# Reading the interface of a minibinder for a PilT domain protein

The starting design is a helical minibinder of 90 residues. It rests mainly on its fourth helix, laying nonpolar side chains against the target's helices, while its first two helices reach one edge of the site. The target is a PilT domain protein from Alphaproteobacteria.

Target sequence: MNVRILVDTNVFLYSRDGRFPTKQAQASAWLKAMAHLNVMVTSQQVAGEHQNAAIRKLGTPLATAAAASSELLRWCPGVMQVADTLRALDIQCRRNTQWWDAAHISFALANGCTHFLTEDRMSSREIEGLHLVDPFEITPEAFFEQA

Starting design: QDEKEAKKVKKKLDEFLKEVLEARKKDDDELAIKLLKRFIKDNKDYAKKHAPELYELLKEAEKSLKDPNDFSSIFLFLYLFIMFVAKPNQ

Here is the predicted structure of the unmutated complex.
Amino acid sequence: MNVRILVDTNVFLYSRDGRFPTKQAQASAWLKAMAHLNVMVTSQQVAGEHQNAAIRKLGTPLATAAAASSELLRWCPGVMQVADTLRALDIQCRRNTQWWDAAHISFALANGCTHFLTEDRMSSREIEGLHLVDPFEITPEAFFEQA
Amino acid sequence: QDEKEAKKVKKKLDEFLKEVLEARKKDDDELAIKLLKRFIKDNKDYAKKHAPELYELLKEAEKSLKDPNDFSSIFLFLYLFIMFVAKPNQ
């Protein structure tokens, strides 16, 4: 199986958030495994969300947050096209998802992602062939063993 | 006191961050990796003695650098170093 995983912004944030040490450890383990296997995907939306959340939730200084958010774009395979936005609007209407989640799903589909790694509880664990995986319900070791 | 050593670690991290940001402005990944390798070499023993959290991060980065073709892992540790520097008190 050719695994490609869109990584929700919160996984990066938890990996640096000492207030939640169990989630910090598991988020870090996921990031390391995905990077090592070269299956990690980000987006411009993830980088923008990271910029805002690093400042608000972690107190990261502005210029330092920008440097870190820029590094996330190394795993960004492309840009959101008009057709991708139209598909996201259709997904939101059919699935009653939050807009930003629908945008993530559409981008992931457009870029050949097989999975979306997110703690977000949507109505389904599979949307349009994209599998939603909670990084805190399964370890990366267990996930990649079954793949 | 550990406060004095923490200020030295913070200064070293800030200087490293400036160099990495300059490499990033030039879109020079090879320089960024070279800077990381140099930082580990120059600071690992100091961090073992004076900055345990930094020491653990440097050990993990060093492990990733053993495979020079694993760019994704190397760049993940660059992200982690930037966010480590961002912590208010380390």

Every structure and binding outcome here is a computer prediction, and none is measured. Each mutant makes replacements in the working design, the best binder so far, and is compared with it.

## 1. Position 80

Q: Does L to F at position 80 compromise recognition of the target?

A: No, predicted recognition improves. On the fourth helix, L80 packs against the target's R16. F80 also reaches the target's L31 and K32, so the larger ring probably fills spare room. This becomes the working design.

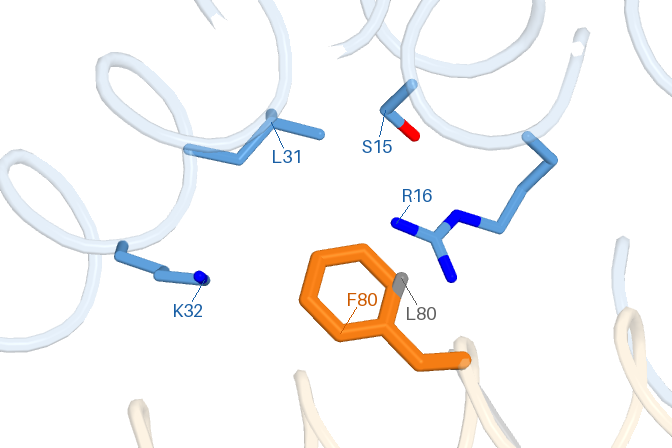
L to F at position 80 beside target R16, L31 and K32, with the old side chain gray, the new one orange and the target blue. Only one of the repeated predictions is pictured each time, with dashes for its possible hydrogen bonds; the discussion ignores those that don't recur across predictions.

## 2. Position 75

Q: What does F to Q at position 75 do to binding?

A: Nothing notable; predicted binding holds steady. Glutamine lies against the target's R74 and W75 as phenylalanine does, so a ring seems optional here. F75 stays.

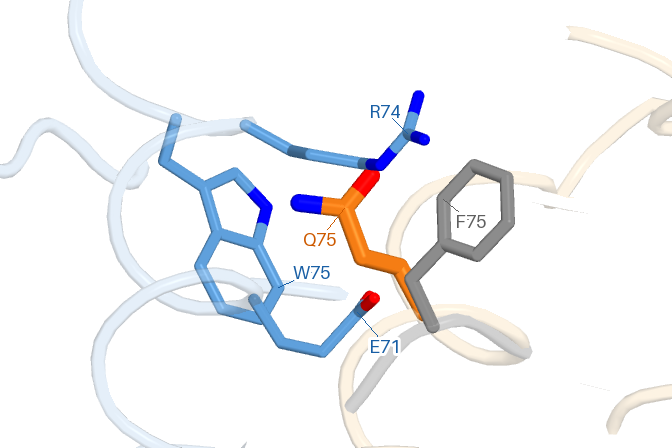
F to Q at position 75, with target E71, R74 and W75.

## 3. Position 29

Q: Would D to Y at position 29 hurt how this binder sticks?

A: No, likely no real effect. On the second helix, a salt bridge to the target's R74 gives way to a hydrogen bond and packing with that arginine, apparently an even trade. D29 stays.

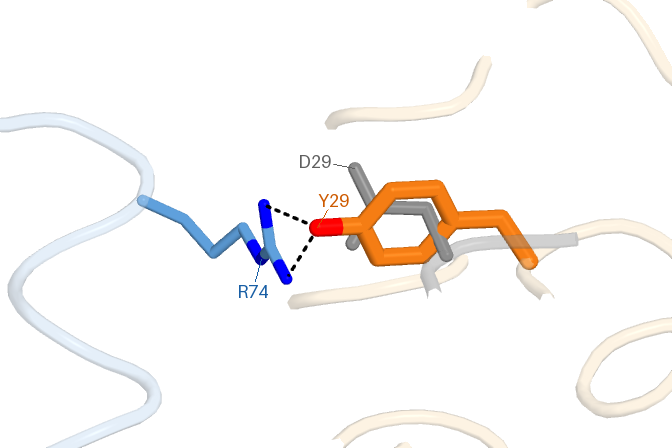
D to Y at position 29, with target R74.

## 4. Positions 21 and 60

Q: Do L to H at position 21 and E to D at position 60 sacrifice binding strength?

A: No, predicted strength is preserved. Position 21 lets go of the target's A67, and position 60 of its K32. The binder's D29 also loses its salt bridge, but its E53 gains one with the target's R16, perhaps compensating. Neither replacement is kept.

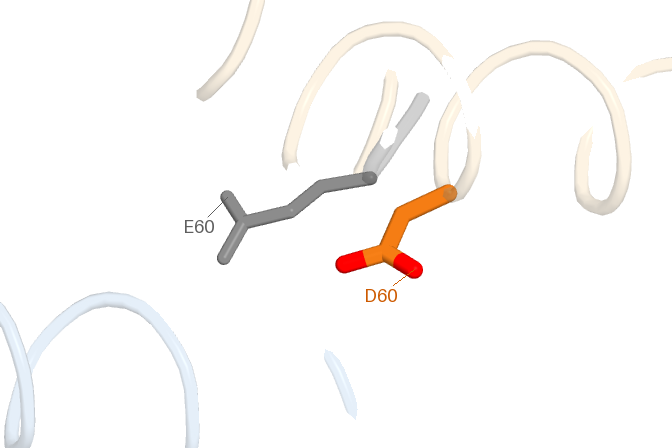
E to D at position 60, with the old binder laid onto the new pose and no target residue near enough to draw.

## 5. Positions 60 and 70

Q: Is the mutant with E to D at position 60 and D to N at position 70 going to bind worse?

A: No, about equally in the model. D60, on the third helix, keeps the salt bridge to the target's K32. In a loop, N70 still hydrogen bonds to the target's H36, now through that residue's backbone. The working design is unchanged.

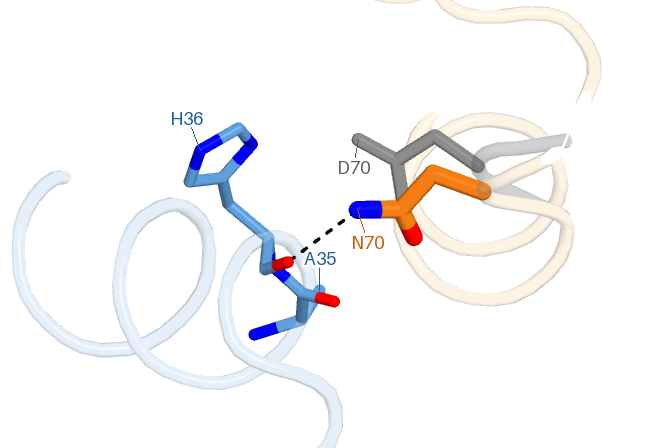
D to N at position 70, with target A35 and H36.

## 6. Position 29

Q: Does D to E at position 29 compromise recognition?

A: Yes, predicted recognition is compromised. The longer acid has no steady hold on the target's R74, and polar contacts shift elsewhere. Mutant 4 loses the same bridge harmlessly, so that alone is an incomplete explanation. D29 stays.

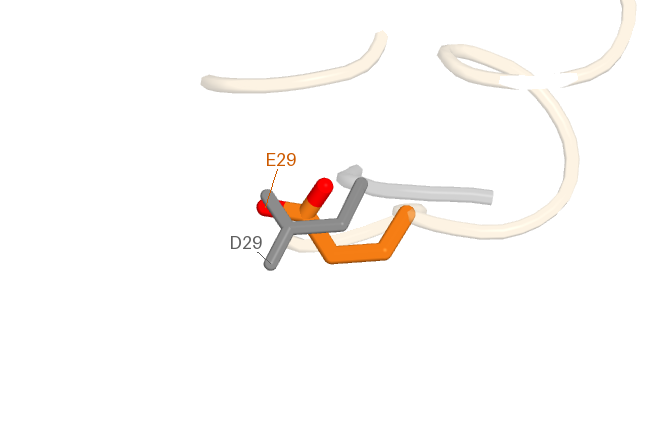
D to E at position 29, with the old binder laid onto the new pose and no target residue near enough to draw.

## 7. Positions 17 and 60

Q: What do L to V at position 17 and E to D at position 60 do to binding?

A: They strengthen predicted binding. V17, on the first helix, still meets the target's T64, while D60 adds packing to its salt bridge with the target's K32. Shorter side chains may seat more closely, though neither is tested alone. Both enter the working design.

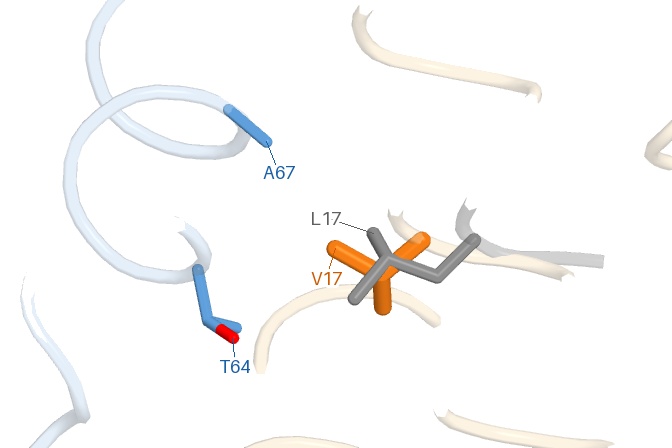
L to V at position 17, with target T64 and A67.

## 8. Positions 80 and 90

Q: Would F to V at position 80 and Q to H at position 90 hurt how this binder sticks?

A: Yes, they are predicted to hurt badly. V80 loses the target's L31 and only grazes its R16, while position 90 has no steady contact either way. Lost bulk at 80 is the likelier cause. Both are dropped.

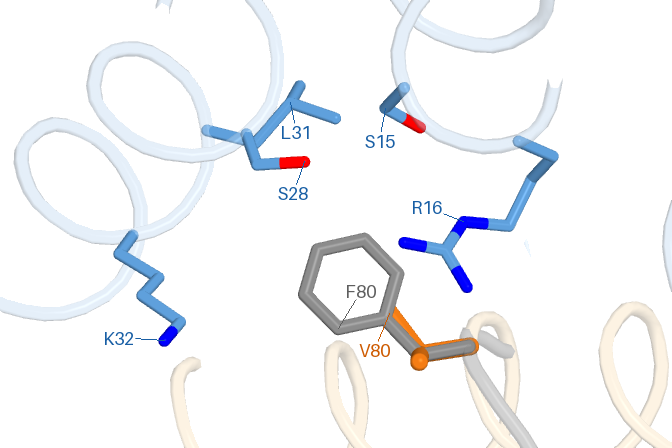
F to V at position 80, with target R16, L31 and K32.

## 9. Positions 86 and 88

Q: Do A to G at position 86 and P to Y at position 88 sacrifice binding strength?

A: No, predicted strength improves. G86 only brushes the target's T60, where alanine packs, and position 88 makes no steady contact before or after. However, the binder's Q90 now hydrogen bonds to the backbone of the target's G59, so the pair may let the tail settle. Both join the working design.

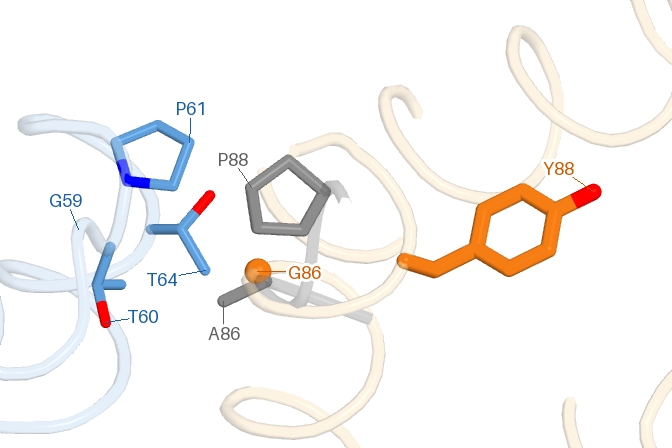
A to G at position 86 and P to Y at position 88, with target G59, T60, P61 and T64.

## 10. Positions 57 and 79

Q: Is the mutant with L to D at position 57 and Y to H at position 79 going to bind worse?

A: No, about equally, as modelled. H79 still packs on the target's H50, A68 and L72, but loses tyrosine's reach to F12 and R16 there. D57 forms salt bridges with the target's R16 and K32, possibly offsetting this. Neither is kept.

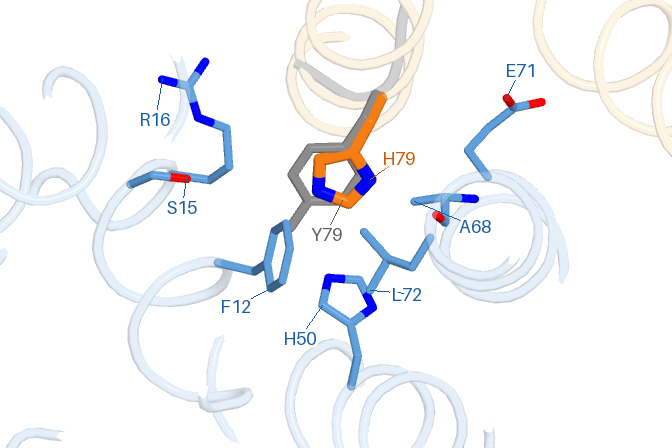
Y to H at position 79, with target F12, R16, H50, A68 and L72.

## 11. Position 60

Q: Does D to F at position 60 compromise recognition?

A: Yes, predicted recognition suffers. The ring packs on the target's K32 but cannot pair with its charge. That may matter, although mutant 4 tolerates losing this bridge. The binder's V17 and F77 also lose their packing here. D60 stays.

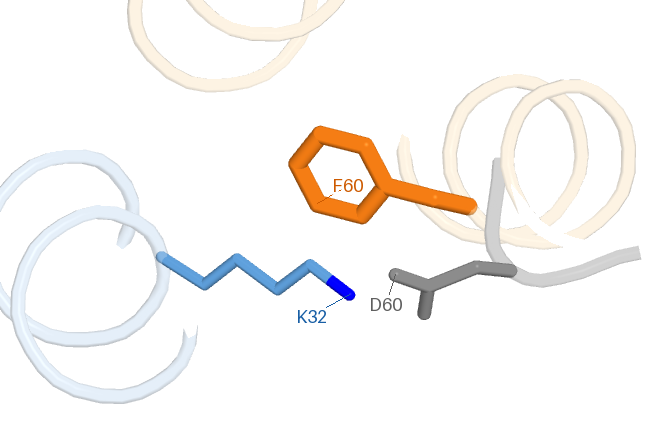
D to F at position 60, with target K32.

## 12. Positions 70 and 79

Q: What do D to N at position 70 and Y to H at position 79 do to binding?

A: They weaken predicted binding. N70 loses the hydrogen bond to the target's H36, and H79 again falls short of the target's F12 and R16, this time without D57 to compensate. Either could contribute, and both are dropped.

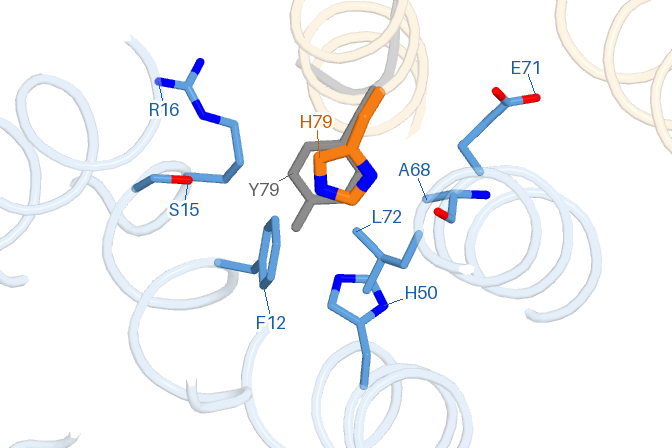
Y to H at position 79, with target F12, R16, H50, A68 and L72.

## 13. Positions 24 and 80

Q: Would R to Y at position 24 and F to E at position 80 hurt how this binder sticks?

A: Yes, a large loss is predicted. Y24 keeps packing on the target's S70 and R74 but loses the hydrogen bond to the S70 backbone. E80 hardly reaches the target's R16 and leaves its L31, suggesting that opposite charge cannot stand in for nonpolar bulk. Neither is kept.

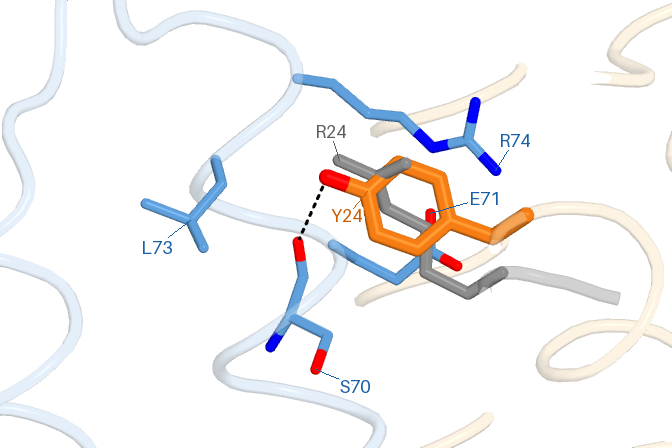
R to Y at position 24, with target S70 and R74.

## 14. Position 83

Q: Does M to Y at position 83 sacrifice binding strength?

A: Yes, predicted strength falls sharply. Tyrosine keeps methionine's contacts with the target's R16, H50 and A68 and adds L58 and T60, yet the binder's V17 and D60 lose their hold. The rigid ring may prop the interface apart where flexible methionine fits. M83 stays.

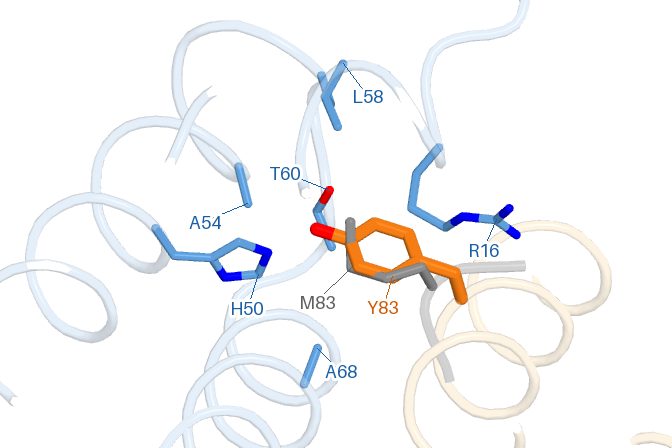
M to Y at position 83, with target R16, H50, L58, T60 and A68.

## 15. Positions 75 and 82

Q: Is the mutant with F to Y at position 75 and I to V at position 82 going to bind worse?

A: Yes, worse in the model. Y75 keeps the target's R74 and W75, and V82 keeps its A67 and A68 while adding T64. These contacts do not explain the decline. Both are dropped.

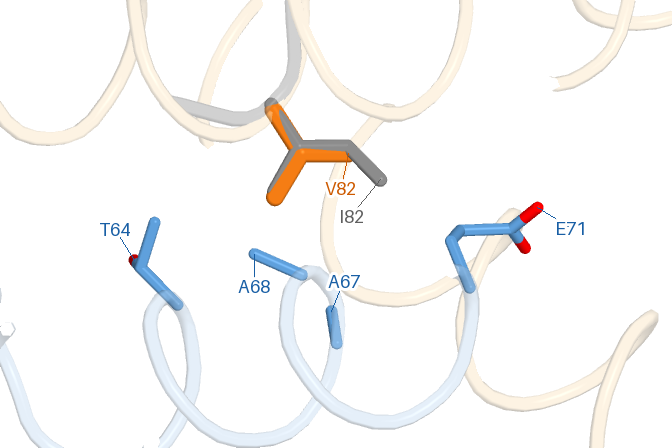
I to V at position 82, with target T64, A67 and A68.

## 16. Position 84

Q: Does F to E at position 84 compromise recognition?

A: No, predicted recognition is essentially unaffected. F84 has no steady target contact, whereas E84 forms a salt bridge with the target's R16. Pairing charges costs them contact with water, which may cancel the gain. F84 stays.

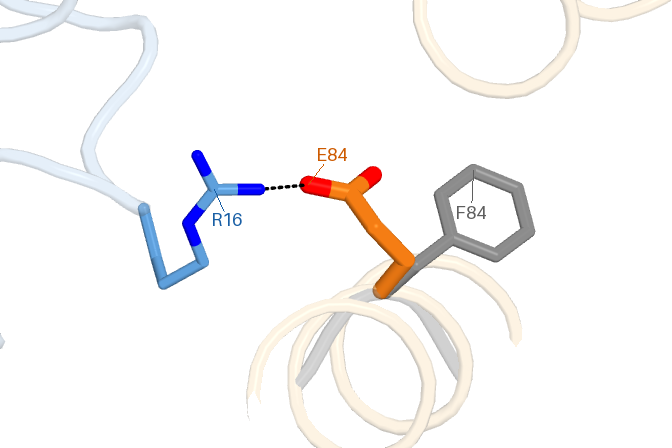
F to E at position 84, with target R16.

## 17. Positions 60 and 90

Q: What do D to P at position 60 and Q to R at position 90 do to binding?

A: They greatly weaken predicted binding. P60 loses the target's K32, and proline may also distort the third helix. R90 keeps a hydrogen bond to the target's L58 backbone but loses the one to G59. The effects cannot be separated, and neither replacement is kept.

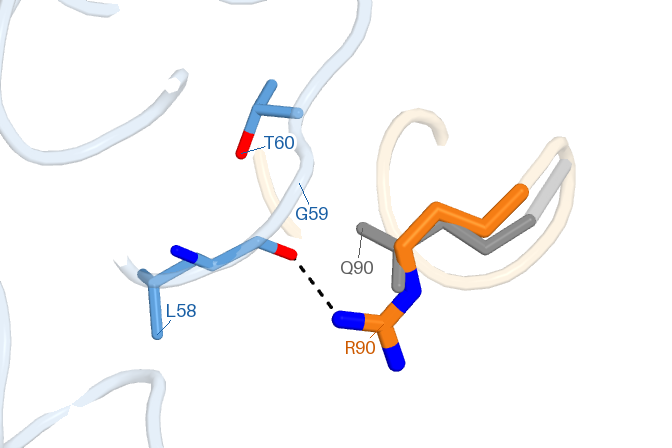
Q to R at position 90, with target L58, G59 and T60.

## 18. Position 72

Q: Would S to A at position 72 hurt how this binder sticks?

A: Yes, it is predicted to hurt. Alanine still packs on the target's A35, but lacks the hydroxyl that hydrogen bonds to the target's W75 and A35 backbone, the probable cause. S72 stays.

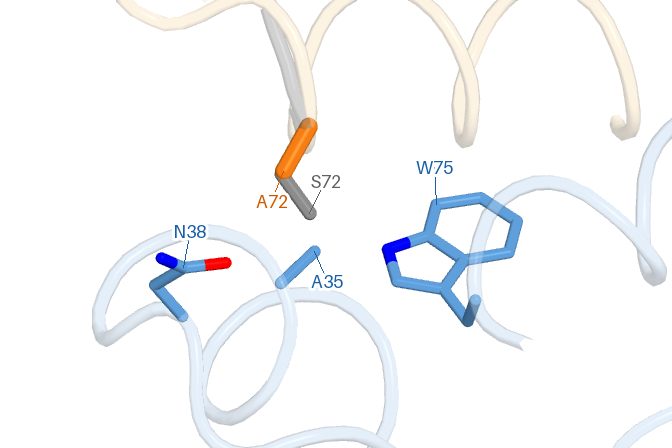
S to A at position 72, with target A35, N38 and W75.

## What this target wants

The best design is mutant 9, which carries V17, D60, F80, G86 and Y88 and is predicted to bind far better than the start.

Final design: QDEKEAKKVKKKLDEFVKEVLEARKKDDDELAIKLLKRFIKDNKDYAKKHAPELYELLKDAEKSLKDPNDFSSIFLFLYFFIMFVGKYNQ

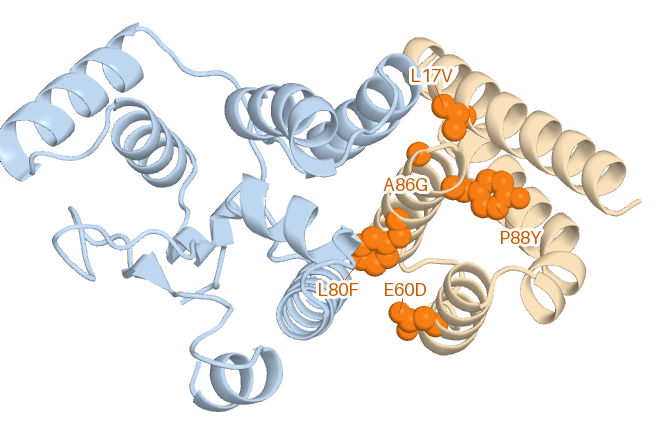
The final complex, with the target pale blue, the binder pale orange and side chains that differ from the start as orange spheres.

The predictions favor a largely nonpolar fourth helix, with a large ring at binder position 80 against the target's R16 and L31, flexible methionine at 83, and a small hydrogen-bonding serine at 72. The binder's Y79 reaches across to the target's F12 and H50, and its L76, never varied, packs between the target's L31 and W75.

Around this core, they favor valine at 17 together with aspartate at 60, facing the target's T64 and K32. They also favor G86 with Y88, a pairing that brings the binder's Q90 to the target's G59 loop. Position 75 tolerates glutamine, and 29 takes aspartate or tyrosine.

The models argue against tyrosine at 83, alanine at 72, glutamate at 29 and phenylalanine at 60. Valine or glutamate at 80 and proline at 60 also look risky, though each appears only in a double mutant. Extra contacts alone do not ensure better predicted binding: a side chain seems to help most when it fits without displacing its neighbours.